The target is a cell surface protein from Methanosarcina, of which the chain shown may be a single domain. The binder is an antibody Fv; residues are numbered sequentially along each chain shown.

Target sequence: MGSSVQQSTAPASVDKVSTTAVKNGIATAYWLELQAYPSTNTRALWLNVDNDWRYLSKPSSNIETSVQNAFANPDVFQVKVWYSGQKIVGLVVMTK

Starting design, heavy and light chains: VH: DVQLQESGPSLVKPSQTLSLTCSVTGDSIEDNVWSWIRKFPGNRLEYMGYVFEDNRAKYNPSLKSRISITRDTSKNQYYLDLNSVTTEDTATYYCANFSLEYWGQGTLVTVSA VL: DIVLTQSPATLSVTPGNSVSLSCRASQSIINFLHWYQQKSHESPRLLIKAANKLHSGIPSRFSGSGSGTDFTLSINSVETEDFGMYFCQQNFNGSYTFGGGTKLEIK

Folding the sequences together gives this model.
């Protein structure tokens, strides 16, 4: 099932302090946290982007598989990541 | 600019719980991962653990079940609790972000009768 | 755990001379090795990220090299403000570790 990326255009002058800009880059490594079955603990996918680890909580199976396949085929695919601080806010698996 | 500041007691008695607070300014703790590190006398650094935005934490196995790292997003603070301390827990304690780019000033905690 | 071994433990140098500090990992950590400076009564200061990336605001006399298991921090023309402790740190896996440090002191 596809996901949508939302972009905010509203001025941020009133409601909340936001000090972390959204940046992007190409992931160079991943680390997929797996839990022993039957675990209820939250899992995370870590992607190294701009020389630091960025995480995605509760990754879907489709995201996990797509990222693993991209890293298994690095001549064909890359993973582009949008992030705010340590938190991944979007990712795309795409051909080079 | 992100700034971190440790606070808490400088003296704790053996067998008690060491409790520290890290106050973060200049950014929200909500979307980041936050760490505790300590430096022992003799300049040995030990990474203690970290906490996610969903309160899941990972700890250095050397601390086993003595350690708890928690957070309060409404106060923009996160916390260290270290149970059953001994004199071997005497160290300077630092809070830091996950990438260890931003550090607090450090707070010396002495465990002594 | 990944053990980081720093050498030498102490390095005495006359200001103006150049030095190299070693960090060896017990297994390959690719380039997930970072260098920190810590002066007395201060918090650690990030110098080099990912083996060779100079951190913003760090003087260009600092540089890093190496990959896999062997890493080097170089200080070209040491200045009096550079004396203190230097630590390497790895973030290759979830159990972040530090080296034992190298003390840089005036000769």
């Amino acid at each position: 099932m596809g996901s949508s990326v939302q972009q905010s255009t509203a001025p941020a002058s009133v409601d909340k302090v936001s000090t972390t800009a959204v940046k992007n880059g190409i992931a160079t490594a991943y680390w997929l946290e797996l839990q022993a079955y039957p675990s209820t603990n939250t899992r995370a996918l870590w992607l190294n982007v701009d020389n630091d680890w960025r995480y995605l909580s509760k990754p879907s199976s489709n995201i996990e598989t797509s990222v693993q396949n991209a890293f298994a085929n690095p001549d064909v695919f890359q993973v582009k990541v949008w992030y705010s601080g340590q938190k991944i806010v979007g990712l795309v698996v795409m051909t080079k | 600019d992100v700034q971190l500041q440790e606070s808490g007691p400088s003296l704790v008695k053996p067998s008690q719980t060491l409790s520290l607070t890290c106050s973060v300014t200049g950014d929200s703790i909500e979307d980041n991962v936050w760490s505790w590190i300590r430096k022992f006398p003799g300049n040995r650094l030990e990474y203690m653990g970290y906490v996610f935005e969903d309160n899941r934490a990972k700890y250095n196995p050397s601390l086993k079940s003595r350690i708890s790292i928690t957070r309060d997003t409404s106060k923009n603070q996160y916390y260290l609790d270290l149970n059953s301390v001994t004199t071997e827990d005497t160290a300077t304690y630092y809070c830091a972000n996950f990438s260890l780019e931003y550090w607090g000033q450090g707070t010396l905690v002495t465990v002594s009768a | 755990d990944i053990v980081l071994t720093q050498s030498p433990a102490t390095l005495s140098v006359t200001p103006g001379n150049s030095v190299s500090l070693s960090c060896r990992a017990s297994q390959s950590i690719i380039n997930f090795l970072h260098w920190y400076q810590q002066k007395s009564h201060e918090s650690p200061r990030l110098l080099i990220k990912a083996a060779n990336k100079l951190h913003s605001g760090i003087p260009s006399r600092f540089s890093g090299s190496g990959s896999g298991t062997d890493f080097t921090l170089s200080i070209n023309s040491v200045e009096t403000e550079d004396f203190g402790m230097y630590f390497c740190q790895q973030n290759f896996n979830g159990s972040y570790t530090f080296g034992g440090g190298t003390k840089l002191e005036i000769k």

Every structure and every outcome reported here is computed from a modelled interface, not measured in an experiment.

The first variant carries the light-chain mutation Asn93Lys, in CDR-L3. The modelled interaction stays about as strong as that of the starting design, which remains the running best. Asn93 makes only slight contact with the target's Trp31, whereas Lys93 lies against it. Elsewhere, light-chain Lys49 gains a salt bridge with the target's Asp52, and heavy-chain Asp27 loses a hydrogen bond to Thr19. These gains and losses may offset one another.

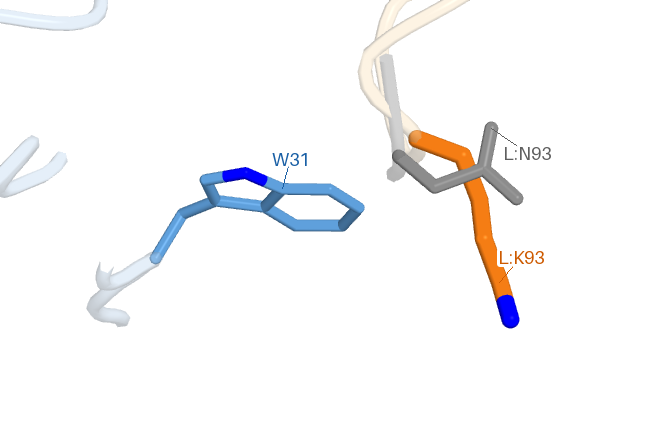
Light-chain Asn93Lys beside the target's Trp31, with the old side chain in gray, the new one in orange and the target residue in blue. In every panel, a dashed line is a polar contact in that particular model; the text goes by what most predictions agree on, which may be fewer bonds.

The next variant combines two heavy-chain mutations, Lys58Gly in CDR-H2 and Glu101Asp in CDR-H3. The modelled interaction is again essentially unchanged, and the starting design is kept. Lys58 only grazes the target's Glu33, and Gly58 does little more there and at Arg43. Position 101 has no steady target contact with either residue. Around them, heavy-chain Tyr50 gains a hydrogen bond to Glu33, while heavy-chain Arg56 loses its salt bridge with that same glutamate and comes close to the like-charged Arg43.

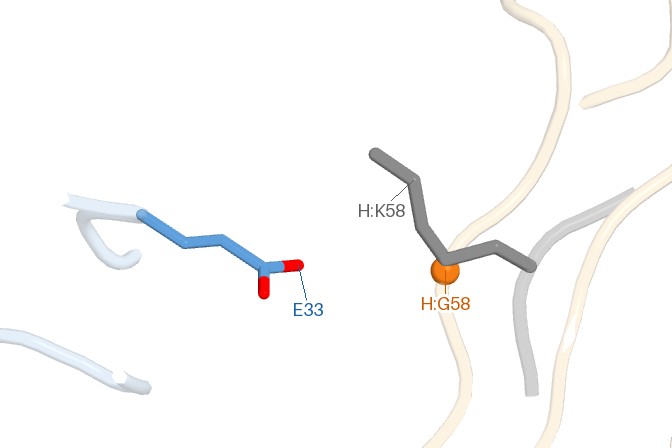
Heavy-chain Lys58Gly beside the target's Glu33.

Two heavy-chain mutations also arrive together in the following variant: Val33Ala in CDR-H1 and Phe52Tyr in CDR-H2. Here the modelled interaction gets stronger, and the pair becomes part of the running best. Val33 rests against the target's Tyr55; Ala33 instead forms a hydrogen bond to Gln86 through its own backbone. Position 52 keeps its contacts with Trp46 and Tyr55, as expected when one aromatic ring replaces another. Heavy-chain Arg56 loses its salt bridge with Glu33, so the improvement comes despite a lost charge pair. The two mutations are not separated, so neither can be credited alone.

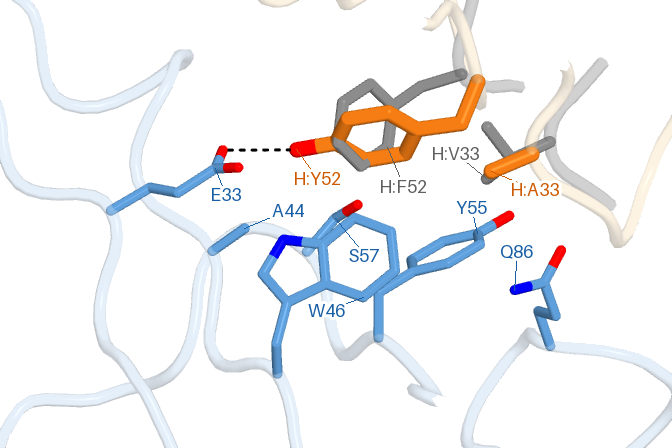
Heavy-chain Val33Ala and Phe52Tyr among the target's Glu33, Ala44, Trp46, Tyr55, Ser57 and Gln86.

Light-chain Asn93Lys is then tested again, now on the improved background. The modelled interaction neither strengthens nor weakens appreciably, and the running best stands. Both asparagine and lysine make only slight contact with the target's Trp31 and Trp53. With so little changed at the interface, a level result is unsurprising.

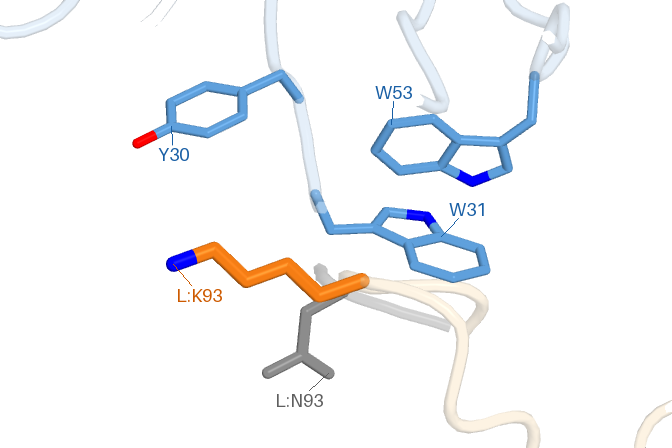
Light-chain Asn93Lys beside the target's Tyr30, Trp31 and Trp53.

With heavy-chain Glu53Leu, in CDR-H2, the modelled interaction gets weaker, and the mutation is not carried forward. Glu53 lies against the target's Tyr55 and hydrogen-bonds to Ser57. Leu53 merely brushes Tyr55, and its hydrocarbon side chain cannot replace the hydrogen bond, which probably contributes to the loss. Heavy-chain Asn32 also loses its hydrogen bond to the backbone of Gln86, although heavy-chain Asp31 gains a salt bridge with Lys87.

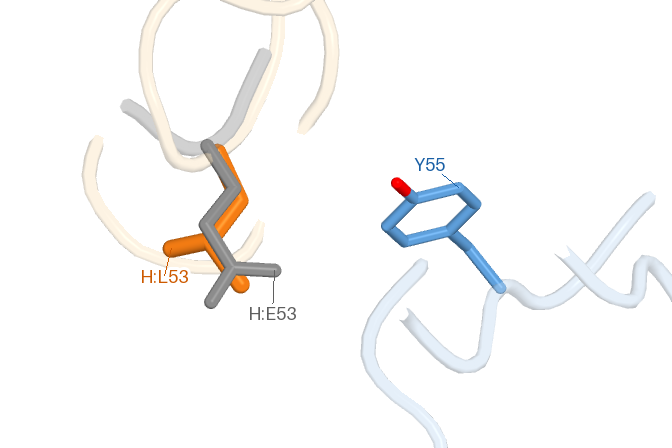
Heavy-chain Glu53Leu beside the target's Tyr55, with the old binder laid onto the new pose.

Light-chain Phe32Asp, in CDR-L1, also gives a weaker modelled interaction, so the running best keeps its phenylalanine. Phe32 packs against the target's Ala29, Asn48 and Trp53, but Asp32 retains only slight contact with Trp53. A small, charged side chain is a poor substitute for an aromatic ring against this surface, which likely explains much of the drop. The backbone hydrogen bond from light-chain Asn91 to Trp53 disappears as well.

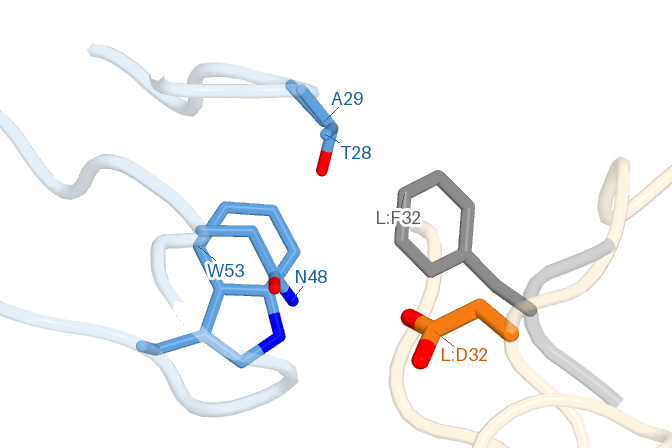
Light-chain Phe32Asp beside the target's Thr28, Ala29, Asn48 and Trp53.

Light-chain Ala50Leu, in CDR-L2, leaves the modelled interaction about where it was, and the running best does not change. Ala50 has slight contact with the target's Asn51; the larger Leu50 lies firmly against it, and light-chain Lys53 now does so too. The added contact brings no clear predicted benefit, perhaps because a greasy side chain gains little from a polar asparagine.

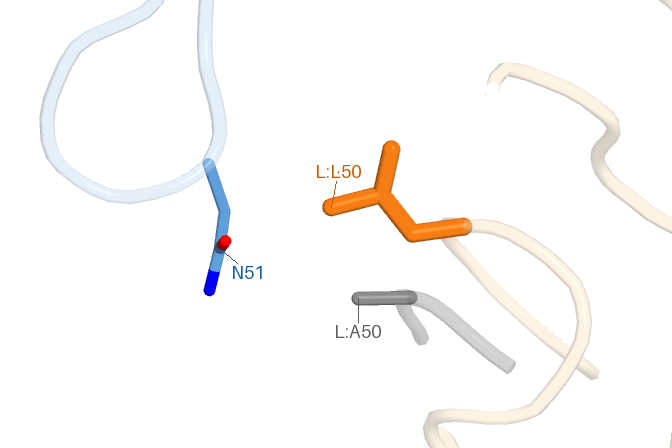
Light-chain Ala50Leu beside the target's Asn51.

Heavy-chain Glu30Asp, in CDR-H1, and light-chain Gly94His, in CDR-L3, are tried together. The modelled interaction is on a par with the running best, which is retained. Position 30 makes slight contact with the target's Tyr55 before and after. His94 is a larger change: where Gly94 only skims Trp31, the histidine ring reaches Trp31, Trp46 and Trp53. Against that, light-chain Lys49 loses its hydrogen bond to the backbone of Asn51, which may cancel part of the gain.

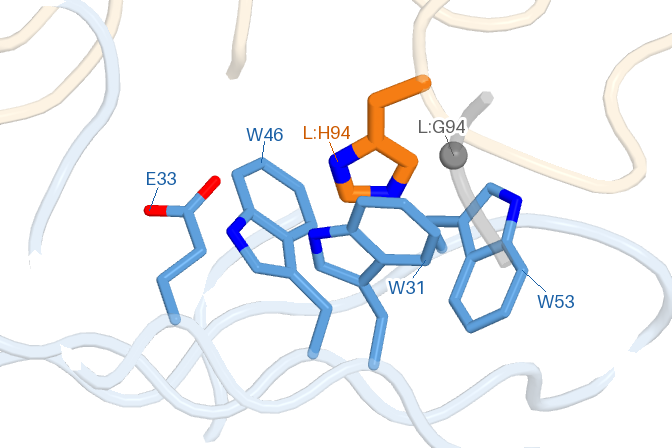
Light-chain Gly94His among the target's Trp31, Glu33, Trp46 and Trp53.

Heavy-chain Lys58Gly now returns without Glu101Asp, on the background carrying Ala33 and Tyr52. The modelled interaction gets stronger, and Gly58 joins the running best. Lysine and glycine alike make only slight contact with the target's Glu33, so the direct contacts do not explain the gain. Nearby, heavy-chain Tyr52 comes to rest against Glu33, while heavy-chain Tyr50 gives up its contact with Trp46. The same mutation made no clear difference earlier, but both its partner and its background differed, so the reason for the contrast remains open.

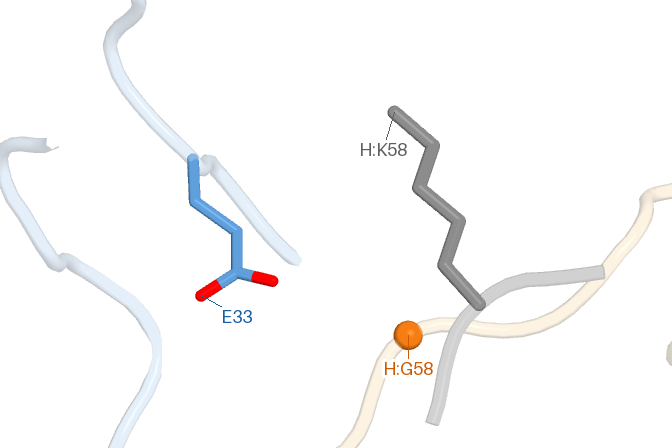
Heavy-chain Lys58Gly beside the target's Glu33, on the background with Ala33 and Tyr52.

At light-chain position 32, Phe32Trp makes the modelled interaction much weaker, and phenylalanine stays. Trp32 still lies against the target's Ala29 and Asn48 but no longer against Trp53. Aromatic character alone is therefore not enough; the larger ring system may simply suit this site less well. Phe32Asp likewise loses most of its contact with Trp53, so that contact appears to matter.

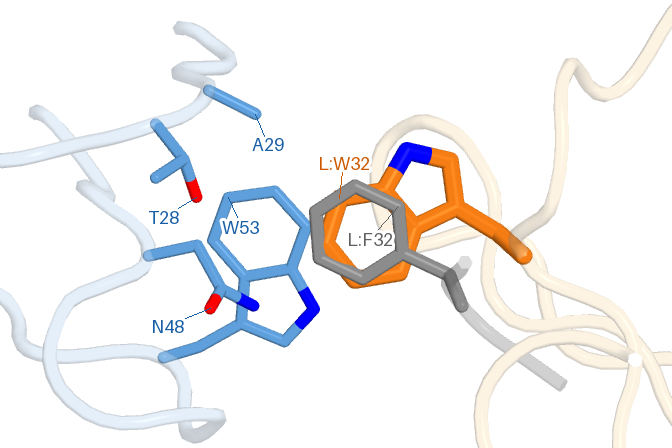
Light-chain Phe32Trp beside the target's Thr28, Ala29, Asn48 and Trp53.

Light-chain Tyr96Gln, in CDR-L3, makes the modelled interaction stronger and is added to the running best. Tyr96 makes only slight contact with the target's Trp53, and Gln96 has no steady contact at all. Heavy-chain Phe98 also loses its contact with Gln86. Nothing in these contacts accounts for the improvement.

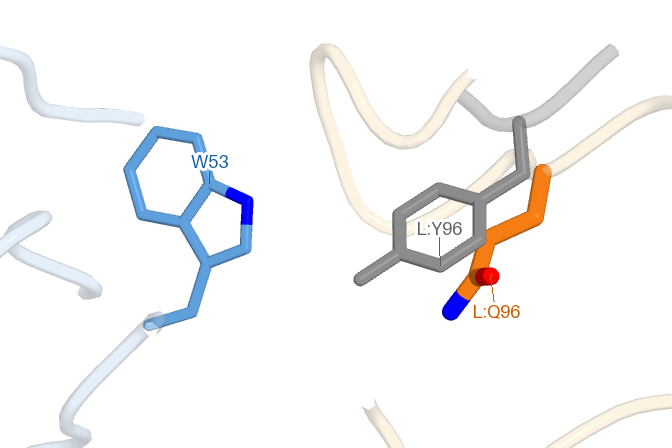
Light-chain Tyr96Gln beside the target's Trp53.

Heavy-chain Tyr52Leu makes the modelled interaction much weaker, and Tyr52 is retained. The tyrosine hydrogen-bonds to the target's Glu33 and lies against Glu33, Ala44, Trp46 and Tyr55. Leu52 keeps only Trp46 and Tyr55. Leucine cannot form the side-chain hydrogen bond, and its loss is a likely cause of the fall. New contacts from heavy-chain Glu53 and from light-chain Ala50 and Asn91 do not make up for it.

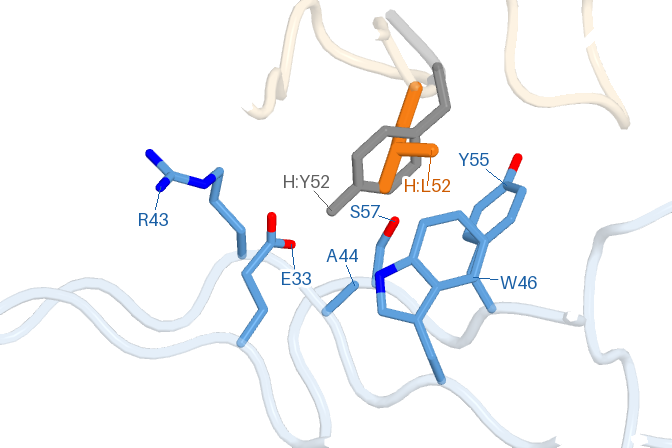
Heavy-chain Tyr52Leu among the target's Glu33, Arg43, Ala44, Trp46, Tyr55 and Ser57.

Heavy-chain Ser99Glu, in CDR-H3, weakens the modelled interaction and is not kept. Ser99 makes slight contact with the target's Asp52. Glu99 contacts it more fully and hydrogen-bonds to the backbone of Trp53, but it also sets one negative charge close to another. That repulsion probably outweighs the added contacts.

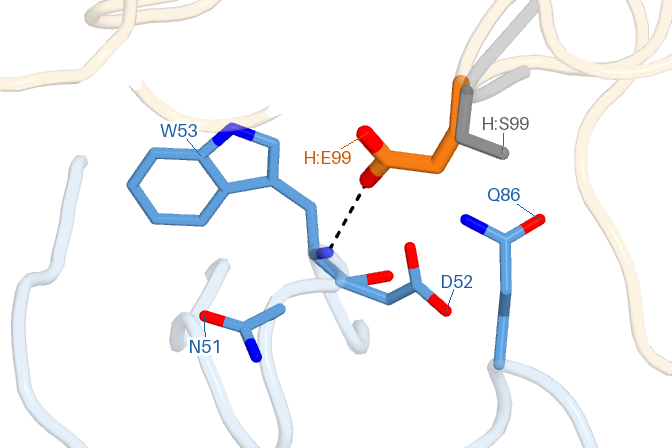
Heavy-chain Ser99Glu beside the target's Asn51, Asp52, Trp53 and Gln86.

Heavy-chain Tyr59Phe, in CDR-H2, produces no clear change in the modelled interaction, and the running best holds. Neither tyrosine nor phenylalanine makes steady contact with the target, which fits the flat outcome.

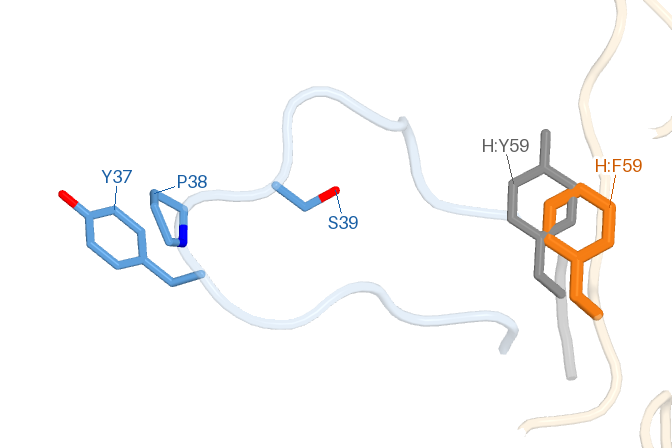
Heavy-chain Tyr59Phe, with the target's Tyr37, Pro38 and Ser39 drawn.

Heavy-chain Tyr50Leu, also in CDR-H2, makes the modelled interaction much weaker, and the tyrosine stays. Tyr50 hydrogen-bonds to the target's Glu33 and lies against it. Leucine has no group to supply that hydrogen bond, a plausible reason for the loss. The model of the mutant is too uncertain for the contacts of Leu50 to be read.

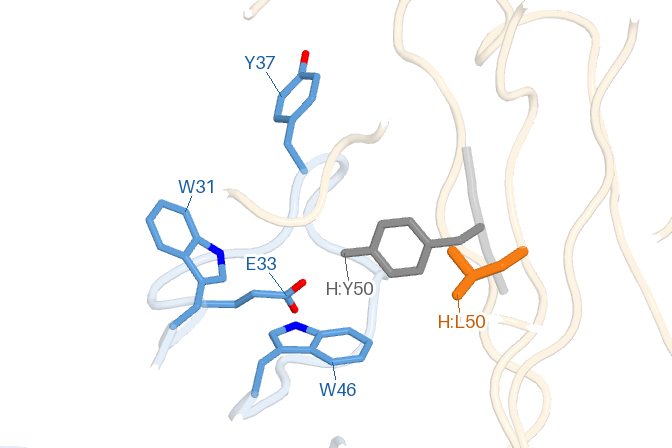
Heavy-chain Tyr50Leu, with the target's Trp31, Glu33, Tyr37 and Trp46 drawn.

The overall best design carries heavy-chain Val33Ala, Phe52Tyr and Lys58Gly with light-chain Tyr96Gln. Its modelled interaction is far stronger than that of the starting design, and its predicted interface is confident.

Final design, heavy and light chains: VH: DVQLQESGPSLVKPSQTLSLTCSVTGDSIEDNAWSWIRKFPGNRLEYMGYVYEDNRAGYNPSLKSRISITRDTSKNQYYLDLNSVTTEDTATYYCANFSLEYWGQGTLVTVSA VL: DIVLTQSPATLSVTPGNSVSLSCRASQSIINFLHWYQQKSHESPRLLIKAANKLHSGIPSRFSGSGSGTDFTLSINSVETEDFGMYFCQQNFNGSQTFGGGTKLEIK

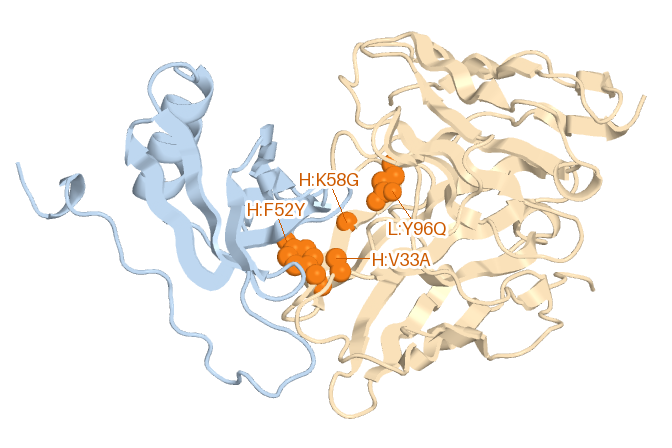
The whole final complex, with the target in pale blue, the binder in pale orange and the side chains that differ from the start as orange spheres.

The predictions favor a binder that meets the target's Glu33 with tyrosines at heavy-chain positions 50 and 52. Leucine is strongly disfavored at both, probably because it cannot hydrogen-bond. Tyr52 also covers Trp46 and Tyr55; its advantage over phenylalanine is less certain, since that change came together with Val33Ala. Heavy-chain position 53 favors glutamate over leucine, consistent with its polar contact at Ser57 and, in the final model, a salt bridge with Lys87.

On the light chain, position 32 calls for phenylalanine against Ala29, Asn48 and Trp53; both a small acid and a larger aromatic are disfavored. At heavy-chain position 99, near Asp52, a negative charge is best avoided. Light-chain positions 50 and 93 tolerate the substitutions tried, so extra contact there is not a reliable route to improvement. Heavy-chain Lys58Gly and light-chain Tyr96Gln are favored in the backgrounds where each was tested alone, but their contacts do not show why, so neither supports a general rule.